Q: The target is serine O-acetyltransferase from Eubacteriales: MLHHGLAGIIIAPNVHIGKNVTIFQHVTICKDNPEKMTYIDDNVIIGAGAVIMNNVHIGAGAKIGANSVVMCDVPANATAVGIPARIIQK

The starting nanobody, numbered sequentially rather than by an antibody scheme, is: QVQLQESGGGLVQAGDSLRLSCAASGRTSGILVMGWFRQAPGKEREFVAASGRSTHYADSVKGRFTISRNNAKNTVYLQMNSLKPEDTAVYYCVAVQLVRDSSGNRHLANFYWGQGTQVTVSS

In silico complex, binder last:
């Protein structure tokens, strides 16, 4: 589900997006290697202004904080925030 | 355009220390994060460490490697202590840059990579 339509959202072609994913405005999923896929699994929420590096796997139900820069995998149901993003302890 | 130049690689023995540097030049405004990935022969490139508003390390290097940054020189450093043969790889510098419009909205995130510097750790 895309809030605010496609306002400022940039998604590289090598990205697989699962079901029930919410992407807020100004999210960028970058491409730096066209031979690698980024996986955004089901029920992921990606906060406004977040930047996601290619070649990462965002696990099902994960939440990405607004304005965060994700450079590595995020486990299922985890929350990642910050610049660079870190997993918040449960 | 941003150009990244790594230096400081070499051949060392297990237990030794080494310090990598990466200097950014060109149109460097908007760089949010600088960091390091590495790639061993036959393996995928993997995240090592990054510095931005805070720092983050891969579990395999936490406690042994320290990332630091000199923003005035647009330079990031990786101090690598207690090196192991498993740390043998080409180390690539990365920079993440955000380009904003006049309203402050983000429109594009750019990734830049260095050419890499070889680190070889013998037993």
């Amino acid at each position: 589900m895309l809030h605010h339509g496609l306002a400022g959202i940039i998604i590289a072609p090598n990205v697989h997006i699962g079901k029930n994913v919410t992407i807020f405005q100004h999210v960028t999923i970058c491409k730096d290697n066209p031979e690698k896929m980024t996986y955004i699994d089901d029920n992921v929420i990606i906060g406004a202004g977040a930047v996601i590096m290619n070649n990462v796997h965002i696990g099902a139900g994960a939440k990405i904080g607004a304005n965060s820069v994700v450079m590595c995998d995020v486990p299922a149901n985890a929350t990642a925030v910050g610049i660079p993003a870190r997993i918040i302890q449960k | 355009q941003v150009q990244l130049q790594e230096s400081g690689g070499g051949l060392v023995q297990a237990g030794d220390s080494l310090r990598l540097s990466c200097a950014a030049s060109g149109r460097t405004s908007g760089i949010l994060v600088m960091g390091w990935f590495r790639q061993a022969p036959g393996k995928e490139r993997e995240f090592v460490a990054a510095s931005g508003r805070s720092t983050h390390y891969a579990d395999s290097v936490k406690g042994r490697f320290t990332i630091s940054r000199n923003n005035a020189k647009n330079t990031v450093y990786l101090q690598m202590n207690s090196l192991k043969p498993e740390d043998t790889a080409v180390y690539y510098c990365v920079a993440v840059q955000l380009v904003r419009d006049s309203s402050g909205n983000r429109h594009l995130a750019n990734f830049y990579w260095g050419q890499g510097t070889q680190v070889t750790v013998s037993s």

A: None of these binders has been made or assayed; all structures and outcomes are predictions.

Q: The first mutant combines T55->P in the binder's CDR2 loop with H107->G in CDR3. T55 grazes target P84 and R86, and H107 grazes target I10. What happens?

A: The modelled interface stays about the same, so the starting design remains the parent sequence. P55 only brushes target R86 and G107 has no stable contact, while binder L108 settles against target I10. Neither original side chain seems essential here.

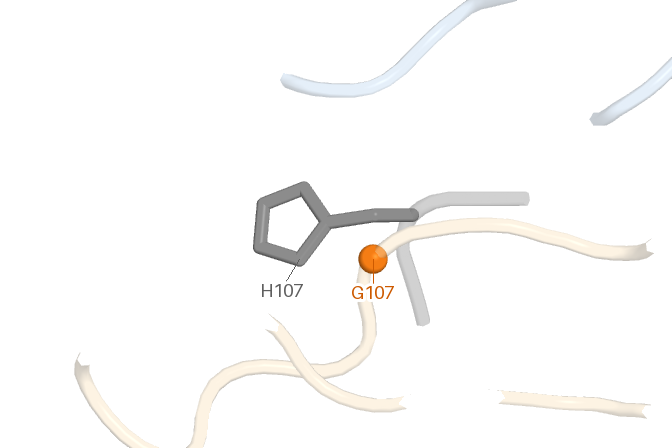
H107->G is shown with the old side chain gray and the new one orange; target residues, blue in these close-ups, are too distant to appear here. Here and below, any dashes link polar atoms that lie close in one sampled model; the discussion ignores those that don't recur across predictions.

Q: What about T55->D alone, putting a negative charge at that glancing contact with target P84 and R86?

A: It makes no appreciable difference, and T55 stays. The aspartate only skims target R86, with no salt bridge. A nearby opposite charge does not guarantee a pairing.

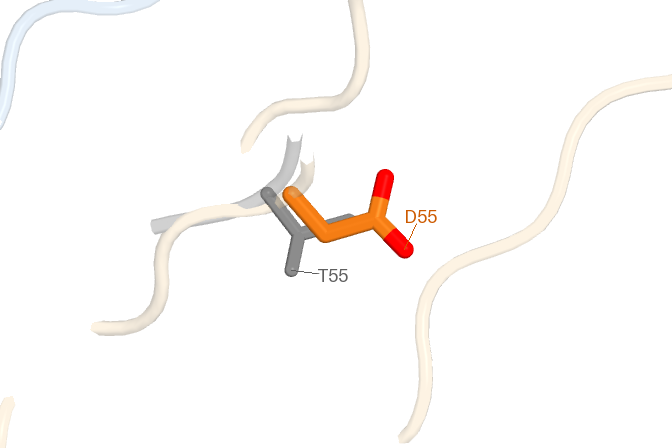
T55->D is shown with no target residue near enough to draw.

Q: How does G52->Q in CDR2 fare with V94->T in CDR3? G52 lightly touches target I83 and P84, as V94 does target M53 and M71.

A: The modelled interface deteriorates sharply, and both are dropped. No reliable pose emerges, so there are no new contacts to read. Glutamine may need more room than glycine leaves, or threonine may be too polar beside the methionines.

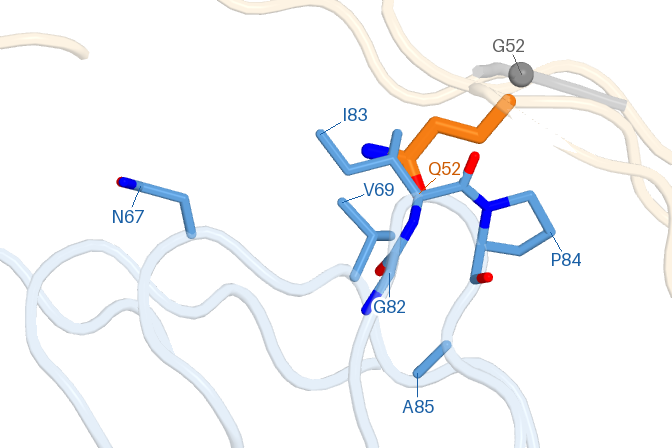
G52->Q is overlaid on the parent's pose, with target N67, V69, G82, I83, P84 and A85.

Q: And S51->R in CDR2 with L98->H in CDR3? S51 just reaches target P84, and L98 just reaches target V51.

A: This pair is discarded, because the modelled interface deteriorates greatly. The binder cannot be placed with confidence. Either the long, charged arginine or the polar histidine could be a poor match for its nonpolar neighbor.

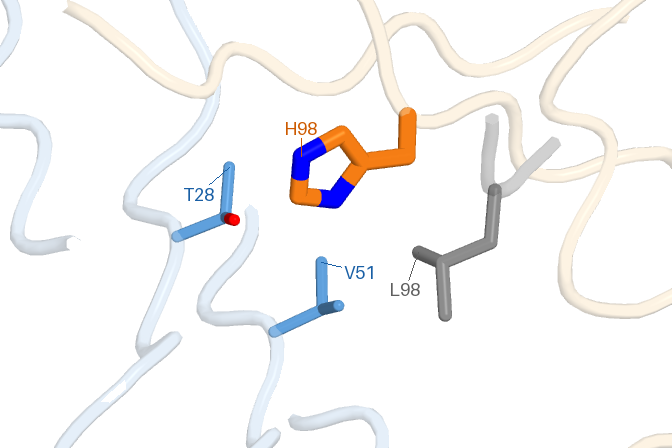
L98->H appears with target T28 and V51.

Q: Suppose that leucine, with its faint contact to target V51, changes alone: L98->Y?

A: The modelled interface deteriorates badly, so leucine stays. Tyrosine rests against target V51 and hydrogen bonds to the backbone of target G49. These contacts look favorable and do not explain the loss.

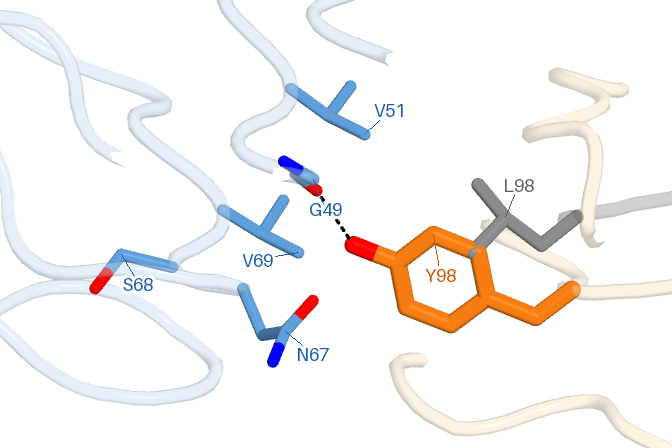
L98->Y is shown among target G49, V51, N67, S68 and V69.

Q: In CDR2, H56 lies against target R86. What does H56->N do?

A: The modelled interface improves, and N56 enters the parent sequence. Asparagine keeps the contact with target R86, adds target P84 and hydrogen bonds to the backbone of target A85. Its compact amide probably suits this stretch of backbone better than the histidine ring does.

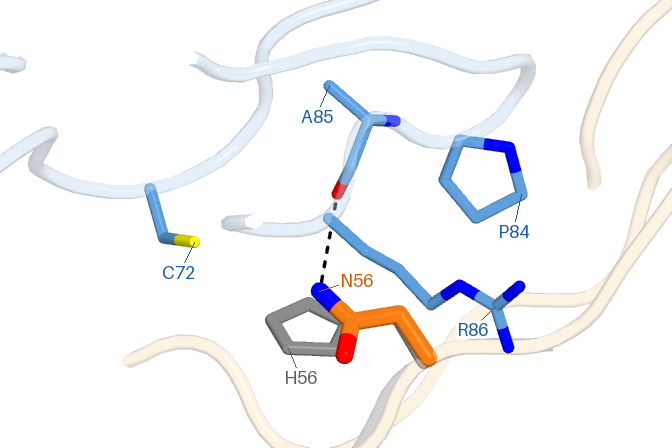
H56->N appears beside target C72, P84, A85 and R86.

Q: What follows from S54->E in CDR2 plus F111->Y in CDR3? S54 has a backbone-to-backbone hydrogen bond with target I83, and F111 sits against target C30, V51 and M53.

A: The modelled interface holds roughly level, and neither is adopted. E54 keeps the backbone bond and touches target R86. Y111 trades contact with target V51 for target D32, hydrogen bonding to that residue's backbone and to target N54. Gains and losses may cancel.

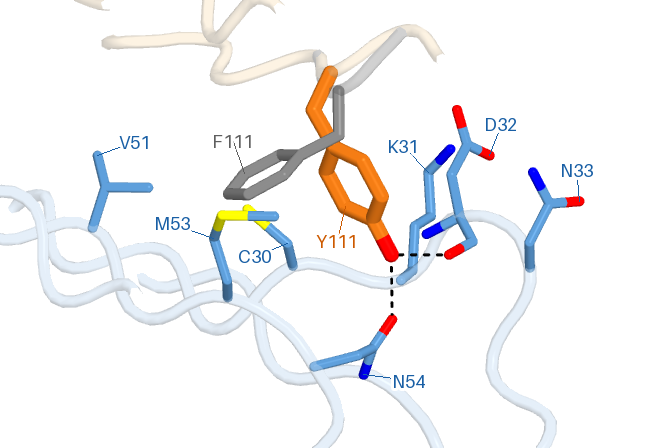
F111->Y is shown with target C30, K31, D32, N33, V51, M53 and N54.

Q: A50->G and R53->S shorten two CDR2 residues. A50 nestles against target M71 and P84, while R53 both leans on target I83 and bonds with it backbone to backbone. What is the result?

A: The modelled interface deteriorates, and the parent sequence stands. G50 loses target M71 and scarcely reaches target P84, while S53 keeps only the backbone bond. Elsewhere, binder R45 and S54 gain hydrogen bonds, but binder V33 and W113 lose contacts. The lost packing probably outweighs the new bonds, though neither change is isolated.

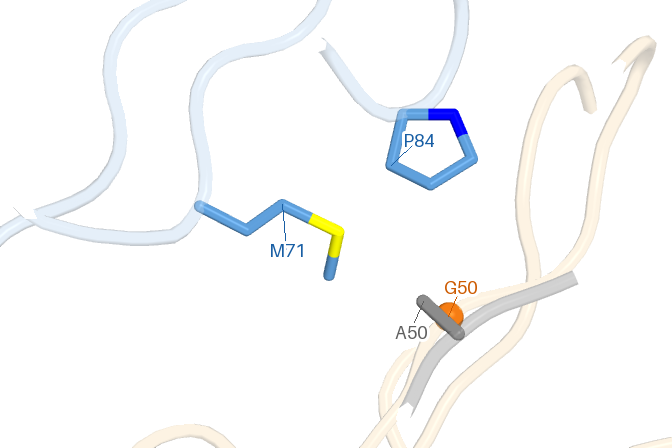
A50->G appears with target M71 and P84.

Q: How about L32->R in CDR1 with F111->W? L32 brushes target V69 and I83, and F111 covers target C30, V51 and M53.

A: The modelled interface deteriorates severely, and both are rejected. With no dependable pose, the cause is uncertain: a charge beside hydrophobic residues, an oversized ring, or both.

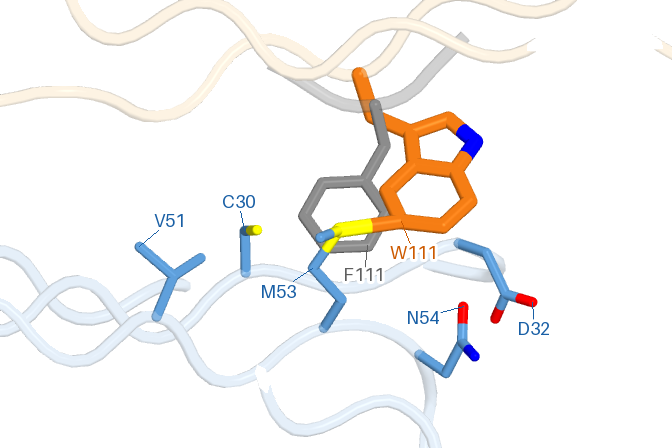
F111->W is shown with target C30, D32, V51, M53 and N54.

Q: Another mutant pairs L32->S with V94->Y. The leucine skims target V69 and I83, and the valine skims target M53 and M71. How does it do?

A: By a wide margin, the modelled interface deteriorates, so neither change is kept. The binder has no trustworthy placement. Serine may remove useful hydrophobic bulk, or tyrosine may crowd the methionines.

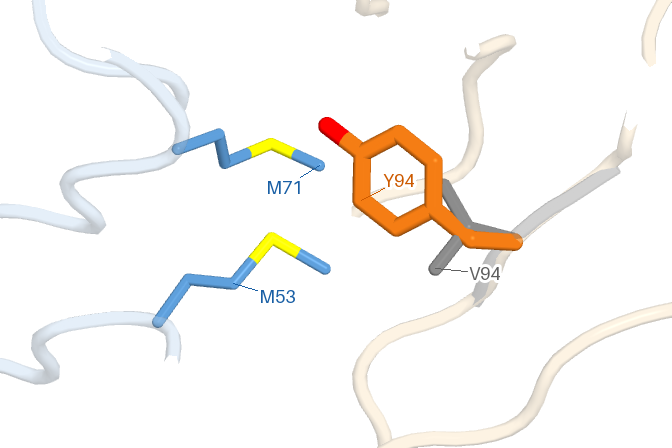
V94->Y is overlaid on the parent's pose beside target M53 and M71.

Q: What of A50->W with T55->L? A50 contacts target M71 and P84, and in this parent sequence the T55 backbone hydrogen bonds to target R86.

A: The modelled interface deteriorates steeply, and the pair is dropped. No convincing pose is found. Position 55 tolerates other replacements, so the likelier culprit is tryptophan in a space suited to alanine, although that is unproven.

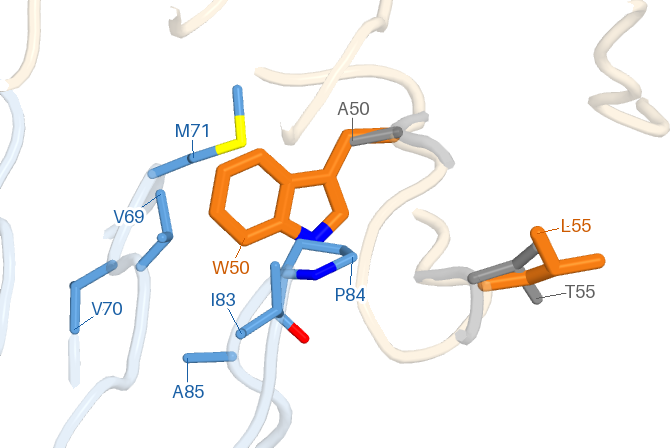
A50->W and T55->L are overlaid on the parent's pose, with target V69, V70, M71, I83, P84 and A85.

Q: Consider S54->G with F111->Q. S54 bonds through its backbone to target I83, and F111 rests on target C30, V51 and M53. What happens?

A: The modelled interface improves, and both join the parent sequence. G54 preserves the backbone bond, which needs no side chain. Q111 lies against target D32 and hydrogen bonds to it and to target N54. Binder V96 gains target M53, while binder V33 loses target V69 and I83. A flexible polar group may fit this polar edge better than a ring, but the glycine could also contribute.

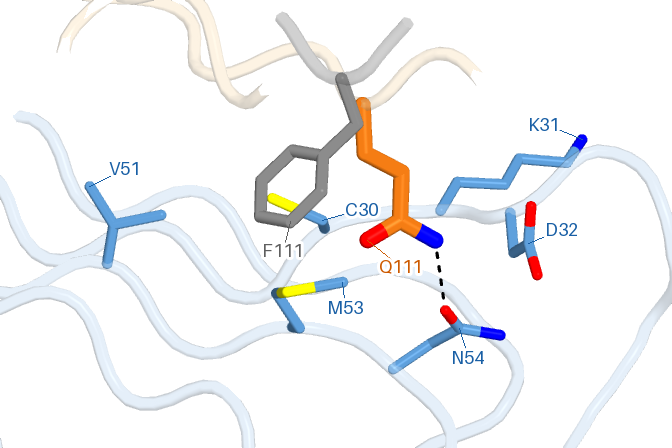
F111->Q appears among target C30, K31, D32, V51, M53 and N54.

Q: Does T55->Y matter, given the threonine's backbone bond to target R86?

A: The modelled interface is essentially unchanged, and T55 remains. Tyrosine loses that bond and only grazes target P84 and R86, suggesting that this position contributes little.

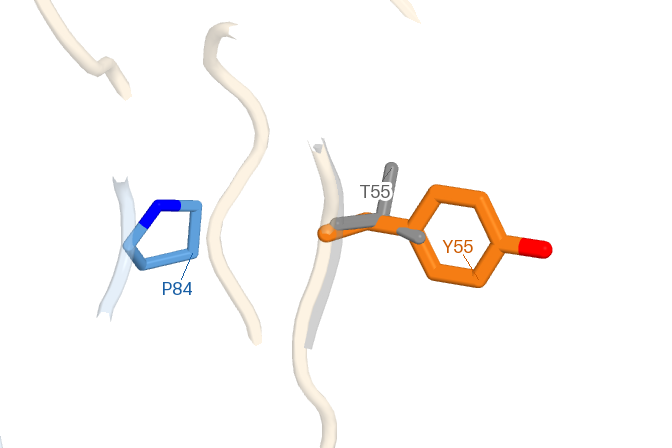
T55->Y is shown beside target P84.

Q: In CDR3, N110 has no lasting target contact, and Q111 hydrogen bonds to target D32 and N54. What do N110->Y and Q111->E do?

A: Together they improve the modelled interface, and both are carried forward. Y110 only brushes target C30. E111 lies along target C30, M53 and N54, hydrogen bonding to that asparagine's backbone and side chain. Binder L98, H107 and A109 gain contacts with target V51, H26 and C30 respectively, while framework F37 loses target M71. CDR3 seems to seat more closely, though the credit cannot be divided.

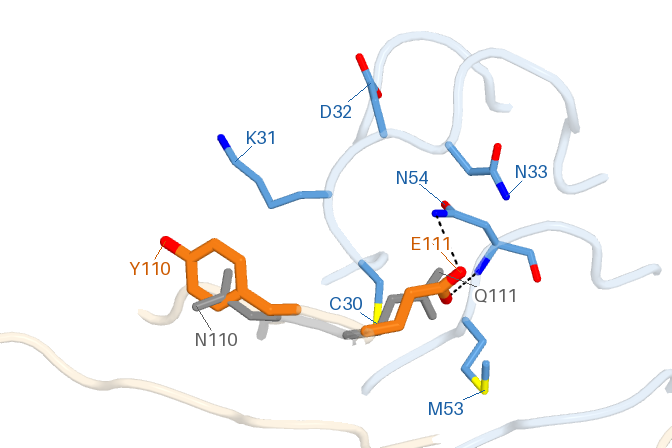
Q111->E and N110->Y appear with target C30, K31, D32, N33, M53 and N54.

Q: E111->F restores the original residue where glutamate now touches target C30 and M53 and bonds to target N54. How does that compare?

A: The modelled interface deteriorates markedly, so E111 is retained. Phenylalanine contacts target C30, K31, D32 and M53, but its ring cannot make those hydrogen bonds. Binder L32, V96 and L98 lose packing, although binder V33 regains some. Glutamate's bonds to target N54 probably help position the loop.

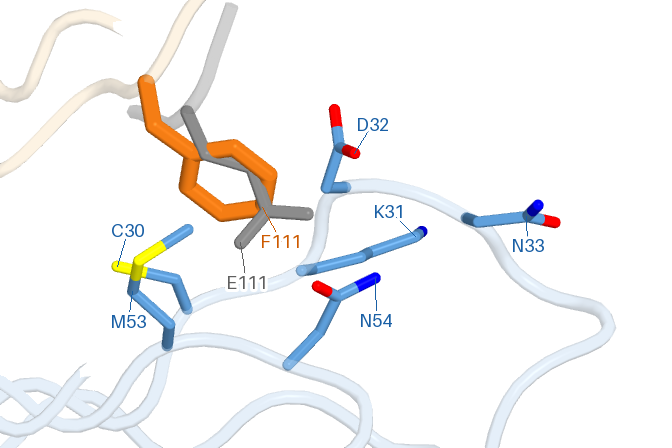
E111->F is shown with target C30, K31, D32, N33, M53 and N54.

Q: What about L108->I with A109->S in CDR3? L108 grazes target I10, while A109 touches target C30 and shares a backbone-to-backbone bond with target K31.

A: With these two, the modelled interface improves, and the mutant becomes the parent sequence. I108 rests on target K31. S109 keeps alanine's contacts, touches target V51 and adds hydrogen bonds to target T28 and the target C30 backbone. Binder V33 recovers target V69 and I83, while binder R53 stops leaning on the latter. The small hydroxyl plausibly reaches polar partners without crowding them, though isoleucine may help too.

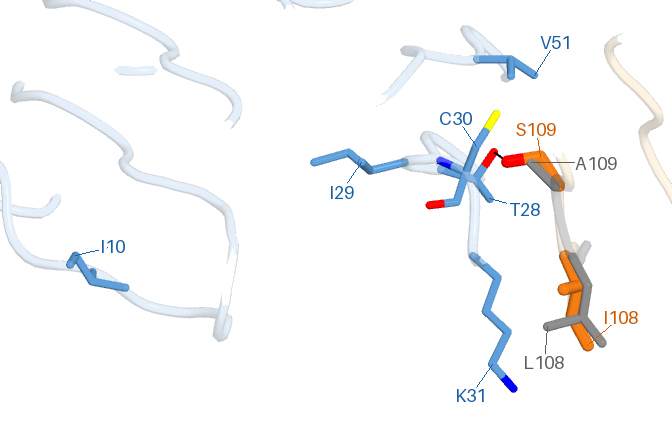
A109->S and L108->I appear with target I10, T28, I29, C30, K31 and V51.

Q: And S109->E, replacing the serine that bonds to target T28, C30 and K31 and touches target V51?

A: The modelled interface deteriorates heavily, and serine stays. Glutamate contacts target T28 and V51 but loses all those hydrogen bonds, and binder L32 and V33 lose packing. It is probably too long to let the two backbones meet.

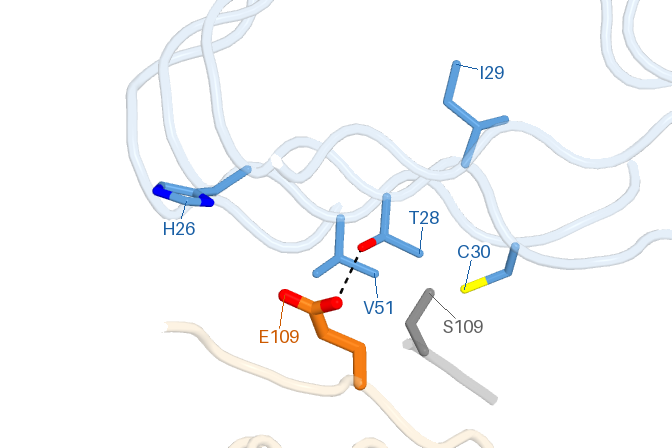
S109->E is shown with target H26, T28, I29, C30 and V51.

Q: Which design is best overall?

A: The one carrying S54->G, H56->N, L108->I, A109->S, N110->Y and F111->E. Its modelled interface is greatly improved over the start and is predicted with confidence. Its sequence is: QVQLQESGGGLVQAGDSLRLSCAASGRTSGILVMGWFRQAPGKEREFVAASGRGTNYADSVKGRFTISRNNAKNTVYLQMNSLKPEDTAVYYCVAVQLVRDSSGNRHISYEYWGQGTQVTVSS

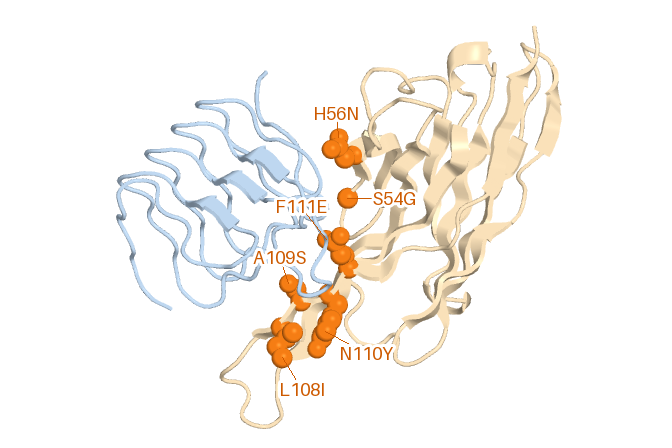
The whole final complex shows the target in pale blue and the binder in pale orange, with side chains that differ from the start as orange spheres.

Q: What does this target want from a binder?

A: The predictions favor a hydrophobic center with hydrogen bonds on either side. Binder L32, V33, F47, A50, V96, L98 and W113 cover the surface formed by target V51, M53, V69, M71, I83 and P84.

In CDR2, they favor backbone bonds from positions 53 and 54 to target I83, and a compact amide at 56 for the backbone of target A85. In CDR3, they favor a small residue at 109, with serine reaching target T28 and C30, and glutamate at 111 facing target N54. Binder I108 and Y110 lie against target K31, though their separate value is unknown.

Position 55 accepts varied side chains without benefit. The predictions argue against tyrosine at 98, glutamate at 109 and a return to phenylalanine at 111. Less certainly, since the evidence comes from paired changes, they also discourage resizing A50, enlarging S51 or G52, and putting polar or bulky residues in place of L32 or V94.